A binding site built mostly from β-strands poses an awkward chemical problem. Its aromatic and aliphatic side chains are spread across a sheet and bordered by charged groups, so a binder has to cover the greasy surface without stranding polar atoms away from water. The target here is a transcription regulator AsnC/Lrp ligand binding domain-containing protein from Candidatus Heimdallarchaeota archaeon LC_3, and the binder is a 123-residue nanobody.

Target sequence: MSAGAFVLINSEVGKEQEILVKLRDIPHVVESFAVYGVYDLVIRLEADDLDTLKSVISKNIRTVEFIEKTFTMIIES

Starting nanobody: EVQLVESGGGLVQPGGSLRLSCAASGFTFSNYIDSWVRQAPGKGLEWIGVIFPGGLTFYNPSLKSLVTISRDNSKNTLYLQMNSLRAEDTATYYCARVNPDGTEVATLEDLIWGQGTTVTVSS

The two are predicted to dock like this:
């Protein structure tokens, strides 16, 4: 594993499942879950390099409708 | 000043178990995201797992069967339980923490790191 990240997501109320369905189809998303607490969703990504990972997050994930706020934690190997 | 201090490392035989602790001090915020990371001699950092606010954990798939992360907020202590240890688990183990408030992105460099505790798995 060359690069990984978690993206923590707050969504519009009631849109969590709609967002999850969209996120599962995005390349490099390897896990996705609804969660309890300060965030609504957590997804895990893996990619061969950091540039690919950052591109997917900015272009494919943060652009999903009904997402209100994100926090990204990048884990490198 | 905020600080993380790992403890519990040492020599263990193959097949053994070990519990590492990470004591946190100086932190006043409870929404931290905590991680365990290790570095084997001559290797890069390997992420072990993370515990989010509310207690949800995620693990590196290659280590999932060997490790459990827990956190005791009343003691400000993070734990790593390791079981069925192998020689390849020899490494320095670090805990690391990030406050997600006020930022949109953090990398491993942005985390607050402990000094590490060394685990040697050898017969």
């Amino acid at each position: 594993m060359s690069a990984g990240a978690f993206v923590l997501i707050n969504s519009e109320v009631g849109k969590e499942q709609e967002i999850l369905v969209k996120l599962r189809d995005i390349p490099h998303v390897v896990e996705s879950f609804a969660v309890y607490g300060v965030y609504d969703l957590v997804i895990r990504l893996e990619a061969d390099d950091l540039d690919t990972l950052k591109s997917v997050i900015s272009k494919n994930i943060r652009t999903v409708e009904f997402i209100e706020k994100t926090f990204t934690m990048i884990i490198e190997s | 000043e905020v600080q993380l201090v790992e403890s519990g490392g040492g020599l263990v035989q193959p097949g053994g178990s070990l519990r590492l602790s990470c004591a946190a001090s100086g932190f006043t915020f409870s929404n931290y995201i905590d991680s365990w990371v290790r570095q084997a001699p001559g290797k890069g950092l390997e992420w072990i797992g993370v515990i989010f606010p509310g207690g949800l954990t995620f693990y590196n798939p290659s280590l999932k069967s060997l490790v459990t992360i827990s956190r005791d907020n009343s003691k400000n202590t993070l734990y790593l339980q390791m079981n069925s240890l192998r020689a390849e688990d020899t490494a320095t183990y670090y805990c690391a923490r990030v406050n997600p408030d006020g930022t949109e992105v953090a990398t491993l460099e942005d985390l607050i790191w402990g000094q590490g505790t060394t685990v040697t798995v050898s017969s």

All structures and effects on binding come from computational prediction, and none is measured. Residues are numbered sequentially along each chain, without an antibody numbering scheme. Each design is made from the parent, meaning the best design so far.

The first design is I33L/F58Y. The binder's Ile33, in CDR1, rests against the target's Phe71 and Met73, while Phe58, in CDR2, covers the target's Phe6, Phe33 and Val42. After these swaps, the binder is predicted to bind about as before, so the parent stays. Tyr58 hydrogen-bonds to the target's Glu31 and Arg44 but leaves Val42, and Leu33 gives up the target's Phe71. The polar gains may simply offset the lost packing.

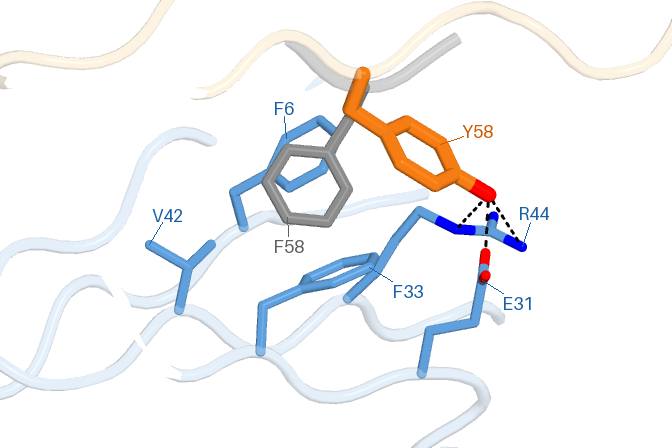
F58Y, with the old side chain in gray, the new one in orange, and the target's Phe6, Glu31, Phe33, Val42 and Arg44 in blue. These views use one predicted model apiece and draw its polar contacts as dashes; the text follows the consensus of the predictions, so the two can differ.

D101E/A106V alters CDR3. Asp101 has no steady partner, whereas Ala106 touches the target's Phe71 and makes backbone hydrogen bonds with Thr72 and Ile74. One would expect this variant to bind more tightly than the parent, and it becomes the new parent. Val106 keeps those bonds and also reaches the target's Met73, although the binder's Val98 loses its packing against Phe71. Since Glu101 finds no steady partner either, the added nonpolar bulk at 106 is the likelier cause, but the swaps are not tested apart.

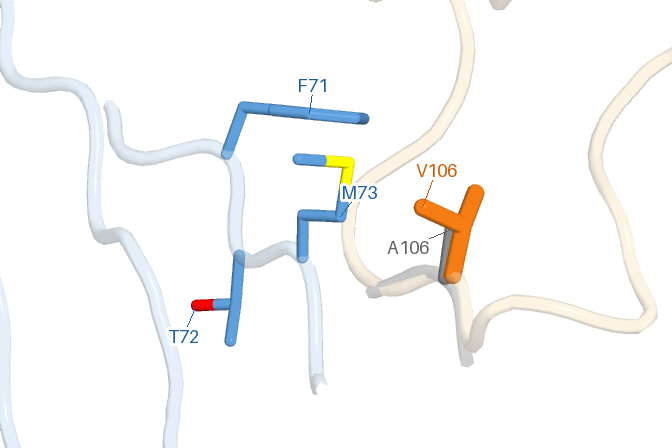
A106V beside the target's Phe71, Thr72 and Met73.

P100E/V106L replaces the CDR3 proline that lies against the target's Tyr39 and Phe71, along with the valine that meets Phe71 and Met73. Relative to the parent, it is predicted to bind worse, and it is set aside. Glu100 makes no steady contact, Leu106 keeps its backbone bonds but misses the target's Met73, and the binder's Thr103 comes off Phe71. Thinner cover over this hydrophobic patch probably accounts for the decline.

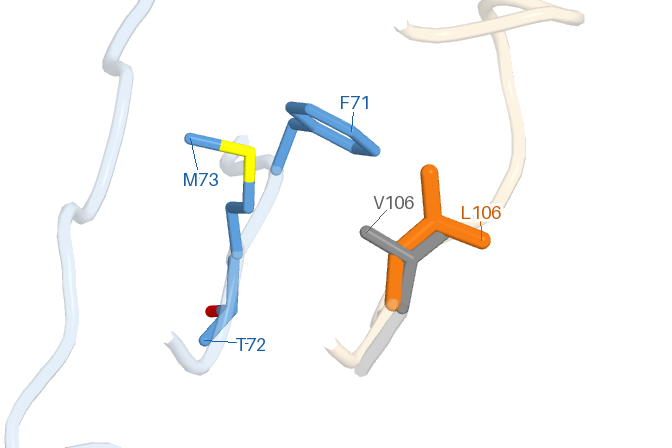
V106L with the target's Phe71, Thr72 and Met73.

V106I/L108V enlarges the same valine over the target's Phe71 and Met73, and shortens CDR3's Leu108, which leans on the target's Ile75. The computed result is greatly diminished binding. Yet Ile106 retains all of valine's partners, and Val108 still meets the target's Ile75 while adding a backbone bond to Ile74. The binder's Val105 does slip off Ile74, but the contacts do not explain so large a drop.

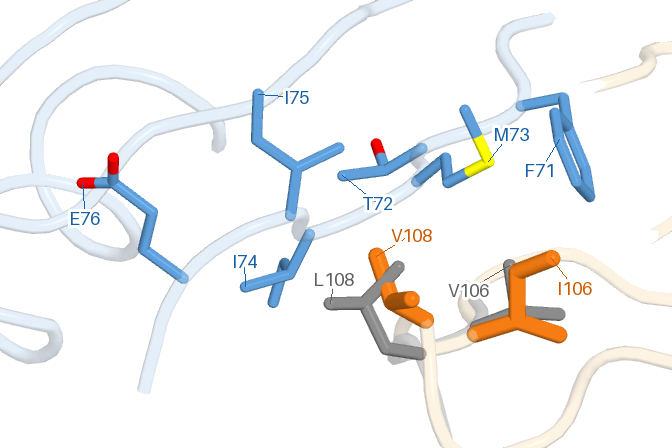
V106I/L108V along the target strand from Phe71 to Glu76.

P53E/V106A changes a CDR2 proline that only grazes the target's Tyr36, and returns the valine on Phe71 and Met73 to alanine. The pair lowers predicted affinity. Glu53 meets the target's Gly37 and hydrogen-bonds to the backbone of Val38, while Ala106 loses the target's Met73 and the binder's Val105 loses Thr72. This fits the idea that valine's extra reach is useful, though removing the proline could carry its own cost.

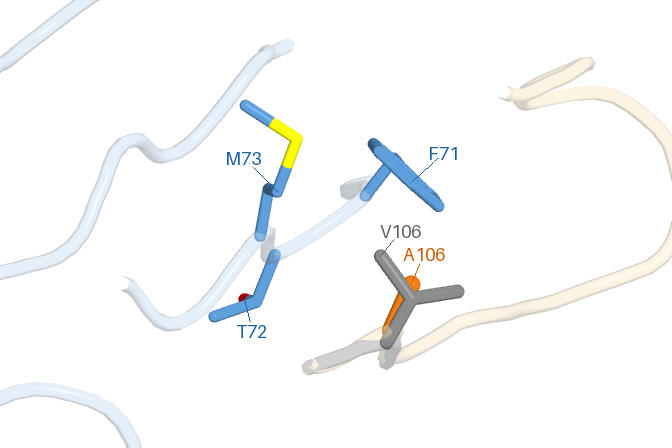
V106A next to the target's Phe71, Thr72 and Met73.

F52E/L108V acts on CDR2's Phe52, seated against the target's Phe6, Leu8 and Val42, and on the leucine beside the target's Ile75. After these swaps, the binder is expected to bind far more loosely. Glu52 only brushes the target's Leu8, Val38 and Tyr39, Val108 scarcely reaches the target's Ile74 and Ile75, and contacts shift elsewhere. A carboxylate is probably a poor match for this nonpolar patch, but L108V also appeared in an earlier steep decline and may share the blame.

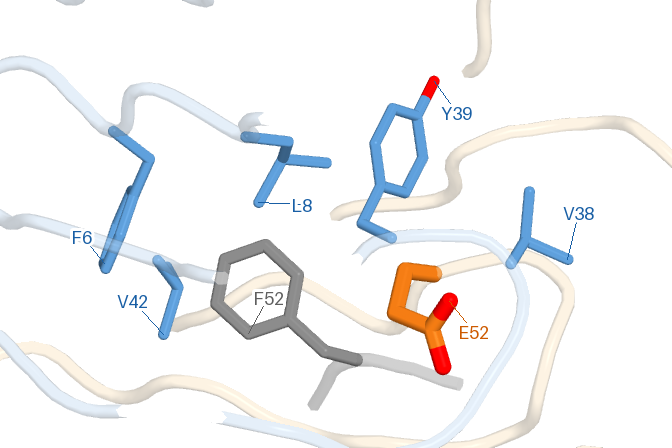
F52E among the target's Phe6, Leu8, Val38, Tyr39 and Val42.

F52I/P100L puts aliphatic chains in place of the ring on the target's Phe6, Leu8 and Val42 and the proline on Tyr39 and Phe71. Relative to the parent, its modelled binding is about the same, and neither swap is kept. Ile52 now touches the target's Val35 and Val42, while Leu100 meets the target's Leu8 and Phe71. One set of hydrophobic contacts seems to have been traded for another of similar worth.

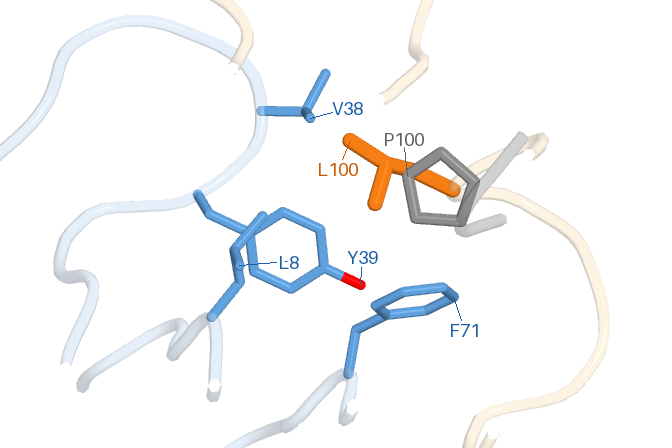
P100L near the target's Leu8, Val38, Tyr39 and Phe71.

T103L/V105E changes two CDR3 residues: Thr103 lies on the target's Phe71, and Val105 on the target's Thr72 and Ile74. One would expect this variant to hold the target more tightly, and it becomes the parent. Glu105 preserves valine's contacts and adds a salt bridge to Lys54, on a target helix, while Leu103 stays on Phe71. Both the charge pairing and a greasier partner for the aromatic ring could contribute.

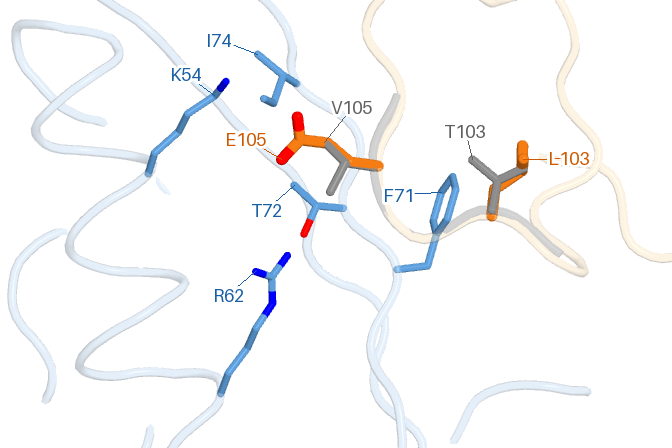
T103L/V105E with the target's Lys54, Arg62, Phe71, Thr72 and Ile74.

F52I/T57A lies wholly in CDR2, where Phe52 contacts the target's Phe6, Leu8 and Val42, and Thr57 has no steady partner. The calculation estimates that it boosts binding, so both swaps are carried forward. Ile52 holds the target's Leu8 and Val42, and Ala57 makes no steady contact. In the binder's framework, Trp47 gains the target's Arg44 and Glu76, and Pro61 also meets that arginine. The smaller side chains may let the framework settle closer. F52I brought no predicted gain alongside P100L, so it cannot take the credit alone.

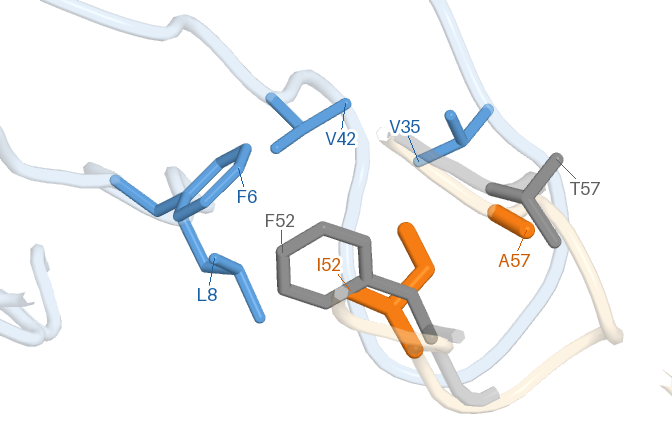
F52I/T57A with the target's Phe6, Leu8, Val35 and Val42.

P100L/V106N replaces two residues that touch the target's Phe71, of which the valine also meets Met73 and pairs with the backbone of Thr72 and Ile74. The effect is a sharp fall in predicted affinity. Leu100 reaches the target's Tyr39 and Phe71, but Asn106 keeps only Phe71 and loses its backbone bonds. The binder's Glu105, Thr107 and Leu108 also lose their hold on the target's Ile74. A polar amide in this greasy spot plausibly unseats the whole stretch of CDR3.

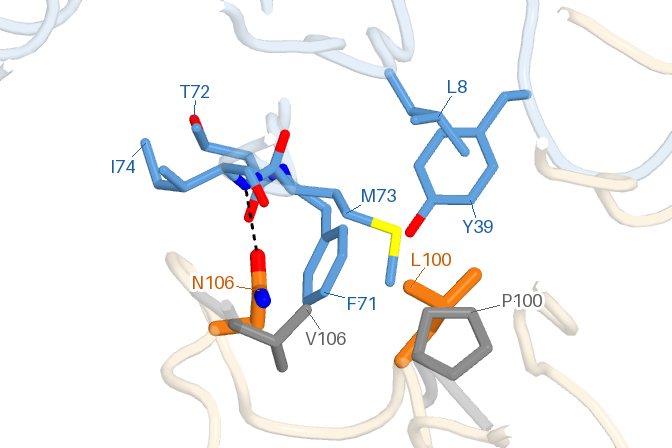
P100L/V106N with the target's Leu8, Tyr39 and Phe71 through Ile74.

V50Y/I52A enlarges CDR2's Val50, which touches the target's Phe6, and trims the isoleucine that sits on Leu8 and Val42. After this exchange, the binder is predicted to bind much more loosely. Tyr50 still meets only the target's Phe6, Ala52 has no steady contact, and the binder's Trp47 withdraws from the target's Arg44 and Glu76. Alanine probably leaves the patch uncovered, and the tyrosine may prop the framework away.

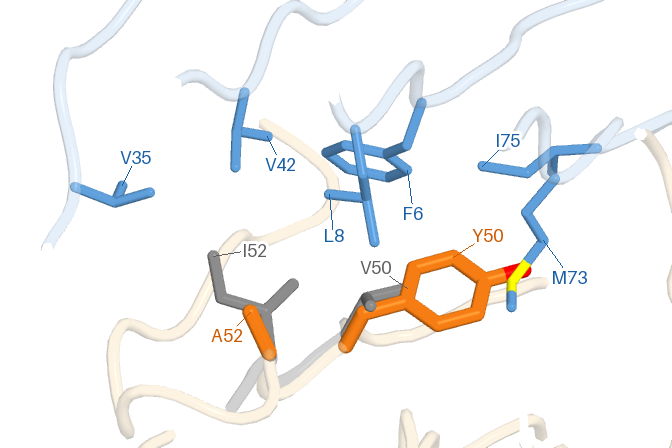
V50Y/I52A facing the target's Phe6, Leu8, Val35, Val42, Met73 and Ile75.

E105W/V106K swaps out the glutamate paired with the target's Lys54 and the valine on Phe71 and Met73. One would expect this variant to bind far more weakly than the parent. Trp105 spreads over the target's Lys54, Ile57, Thr72 and Ile74 but cannot form the salt bridge. Lys106 keeps the backbone bonds and loses the target's Met73. Broader packing apparently fails to repay the lost ion pair and the placement of a charge beside nonpolar residues.

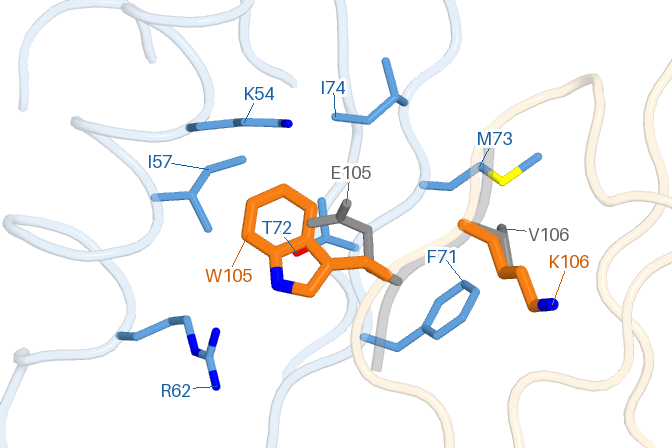
E105W/V106K with the target's Lys54, Ile57, Arg62 and Phe71 through Ile74.

A57T/L103P restores threonine where the binder's Ala57 has no steady contact, and puts proline in place of the leucine on the target's Phe71. Relative to the parent, it is predicted to bind worse. Pro103 only skims that ring, and the binder's Trp47 loses the target's Arg44 and Glu76, although Glu105 gains a salt bridge to the target's Arg62. Reduced cover of Phe71 is a plausible cause, as is an indirect effect of position 57 on how the framework sits.

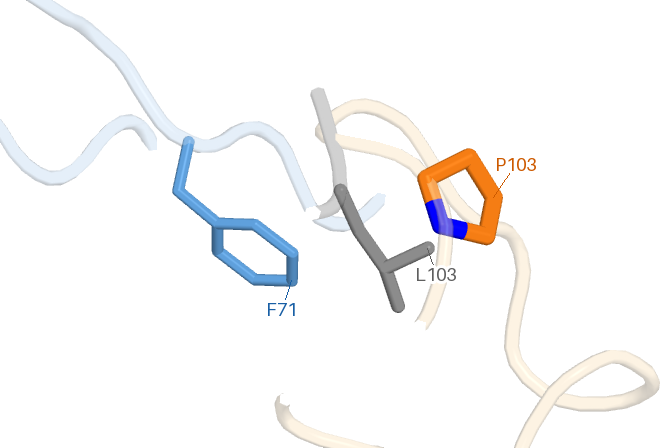
L103P beside the target's Phe71.

V98N/E105Y alters CDR3's Val98, in faint contact with the target's Phe71 and Met73, and the glutamate that bridges to Lys54. The computed estimate is that binding is greatly diminished. Asn98 hardly touches the target, while Tyr105 lies against the target's Ile57, Thr72 and Ile74. The Lys54 bridge is gone, and a new one between the binder's Glu104 and the target's Arg62 does not appear to compensate. Both aromatic replacements at 105 thus suggest that the acid matters, though each comes with another swap.

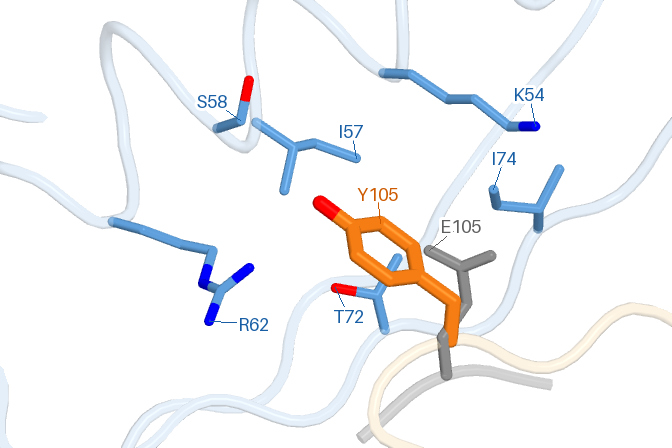
E105Y near the target's Lys54, Ile57, Ser58, Arg62, Thr72 and Ile74.

P100F/L108W brings aromatics to the proline on the target's Phe71 and to the leucine that touches Ile75 and bonds to the backbone of Ile74. Together they cut predicted affinity steeply. Phe100 finds no steady partner, and Trp108 reaches the target's Ile75 and Glu76 but forfeits the backbone bond. The binder's Leu103 also leaves the target's Phe71. These rings may be too bulky for the loop to lie as it did.

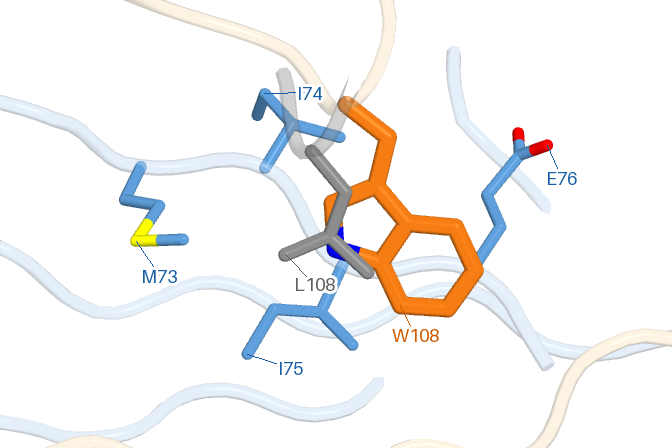
L108W against the target's Met73, Ile74, Ile75 and Glu76.

V98I/L108I changes the valine at the fringe of the target's Phe71 and Met73, and the leucine alongside Ile74 and Ile75. After these swaps, the binder is expected to bind much as before, and the parent is retained. Ile108 reproduces leucine's packing and backbone bond, and Ile98 remains peripheral. Position 108 seems to accept different branching when size and hydrophobicity are preserved.

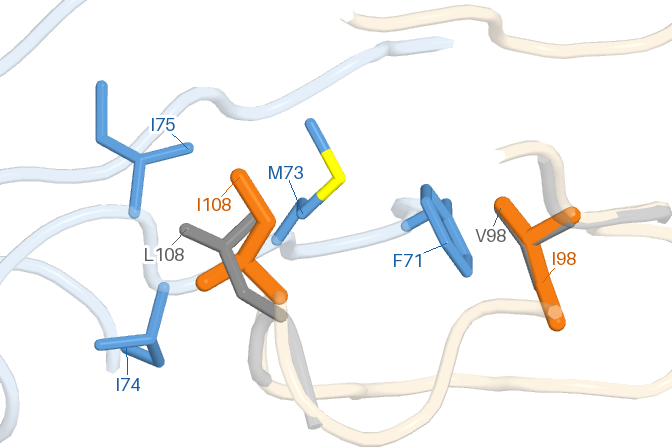
V98I/L108I with the target's Phe71, Met73, Ile74 and Ile75.

L56T/V106W replaces CDR2's Leu56, which rests on the target's Phe33, and the valine over Phe71 and Met73. One would expect this variant to bind much more weakly. Thr56 moves to the target's Val35. Trp106 still touches the target's Phe71 and Met73 but loses the backbone bond to Ile74, and the binder's Trp47 and Ile52 shed contacts too. The indole probably wedges the surfaces apart, and the change at 56 may add to the cost.

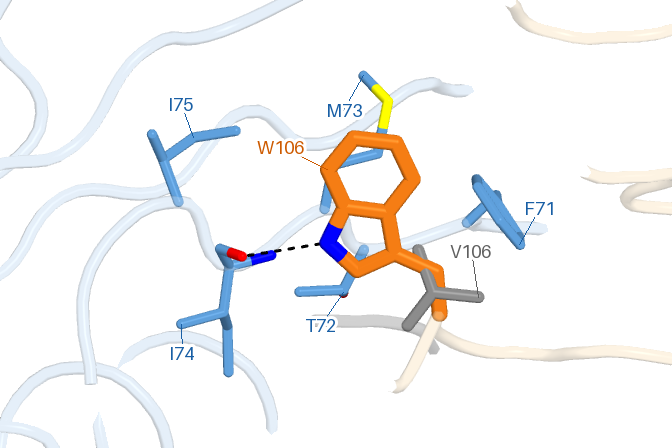
V106W along the target strand from Phe71 to Ile75.

F58G/P100I changes the phenylalanine that covers the target's Phe6, Phe33 and Val42, and the proline on Phe71. Relative to the parent, it is predicted to bind far worse. Ile100 contacts the target's Tyr39 and Phe71, but Gly58 is left with only a glancing touch on the target's Phe6. Loss of the aromatic cover is the likeliest reason, perhaps compounded by glycine's flexibility.

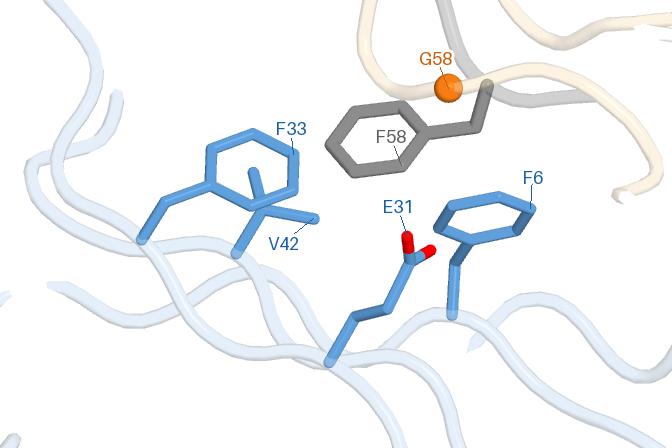
F58G opposite the target's Phe6, Glu31, Phe33 and Val42.

The best design overall is the parent formed by F52I/T57A, which carries F52I/T57A/D101E/T103L/V105E/A106V in all. It is predicted to bind far better than the starting nanobody, and its interface is modelled with confidence.

Final sequence: EVQLVESGGGLVQPGGSLRLSCAASGFTFSNYIDSWVRQAPGKGLEWIGVIIPGGLAFYNPSLKSLVTISRDNSKNTLYLQMNSLRAEDTATYYCARVNPEGLEEVTLEDLIWGQGTTVTVSS

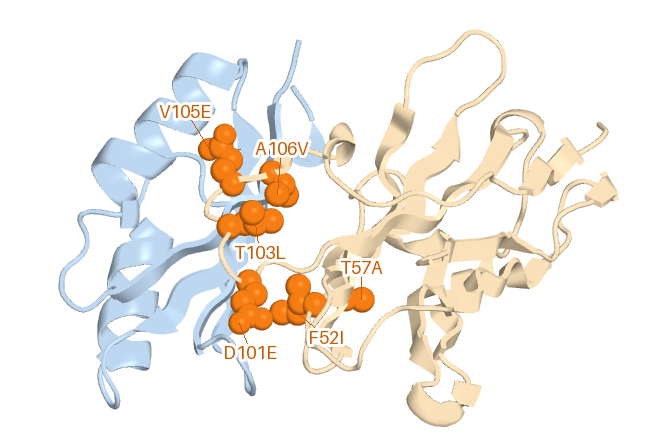
The whole final complex, with the target in pale blue, the binder in pale orange and the side chains that differ from the start as orange spheres.

The predictions favor a binder whose CDR3 runs along the target's strand, with backbone bonds from positions 104, 106 and 108 to the target's Thr72 and Ile74. At binder position 106 they favor valine, which covers the target's Phe71 and Met73 while preserving that pairing. They also favor glutamate at 105 opposite the target's Lys54, leucine at 103 and proline at 100 around the target's Phe71, and leucine or isoleucine at 108 against the target's Ile75.

Over the target's Phe6, Leu8, Phe33 and Val42, the predictions favor an aromatic ring at binder position 58, a substantial hydrophobe such as isoleucine at 52, and small residues at 50 and 57, with the framework's Trp47 lying close against the target. They disfavor designs that put charged or polar side chains on either greasy patch, strip the side chain from 52 or 58, crowd 106 or 108 with tryptophan, shorten 108 to valine, or trade the acid at 105 for an aromatic. Because the swaps all come in pairs, these preferences are inferences, best supported where several designs point the same way.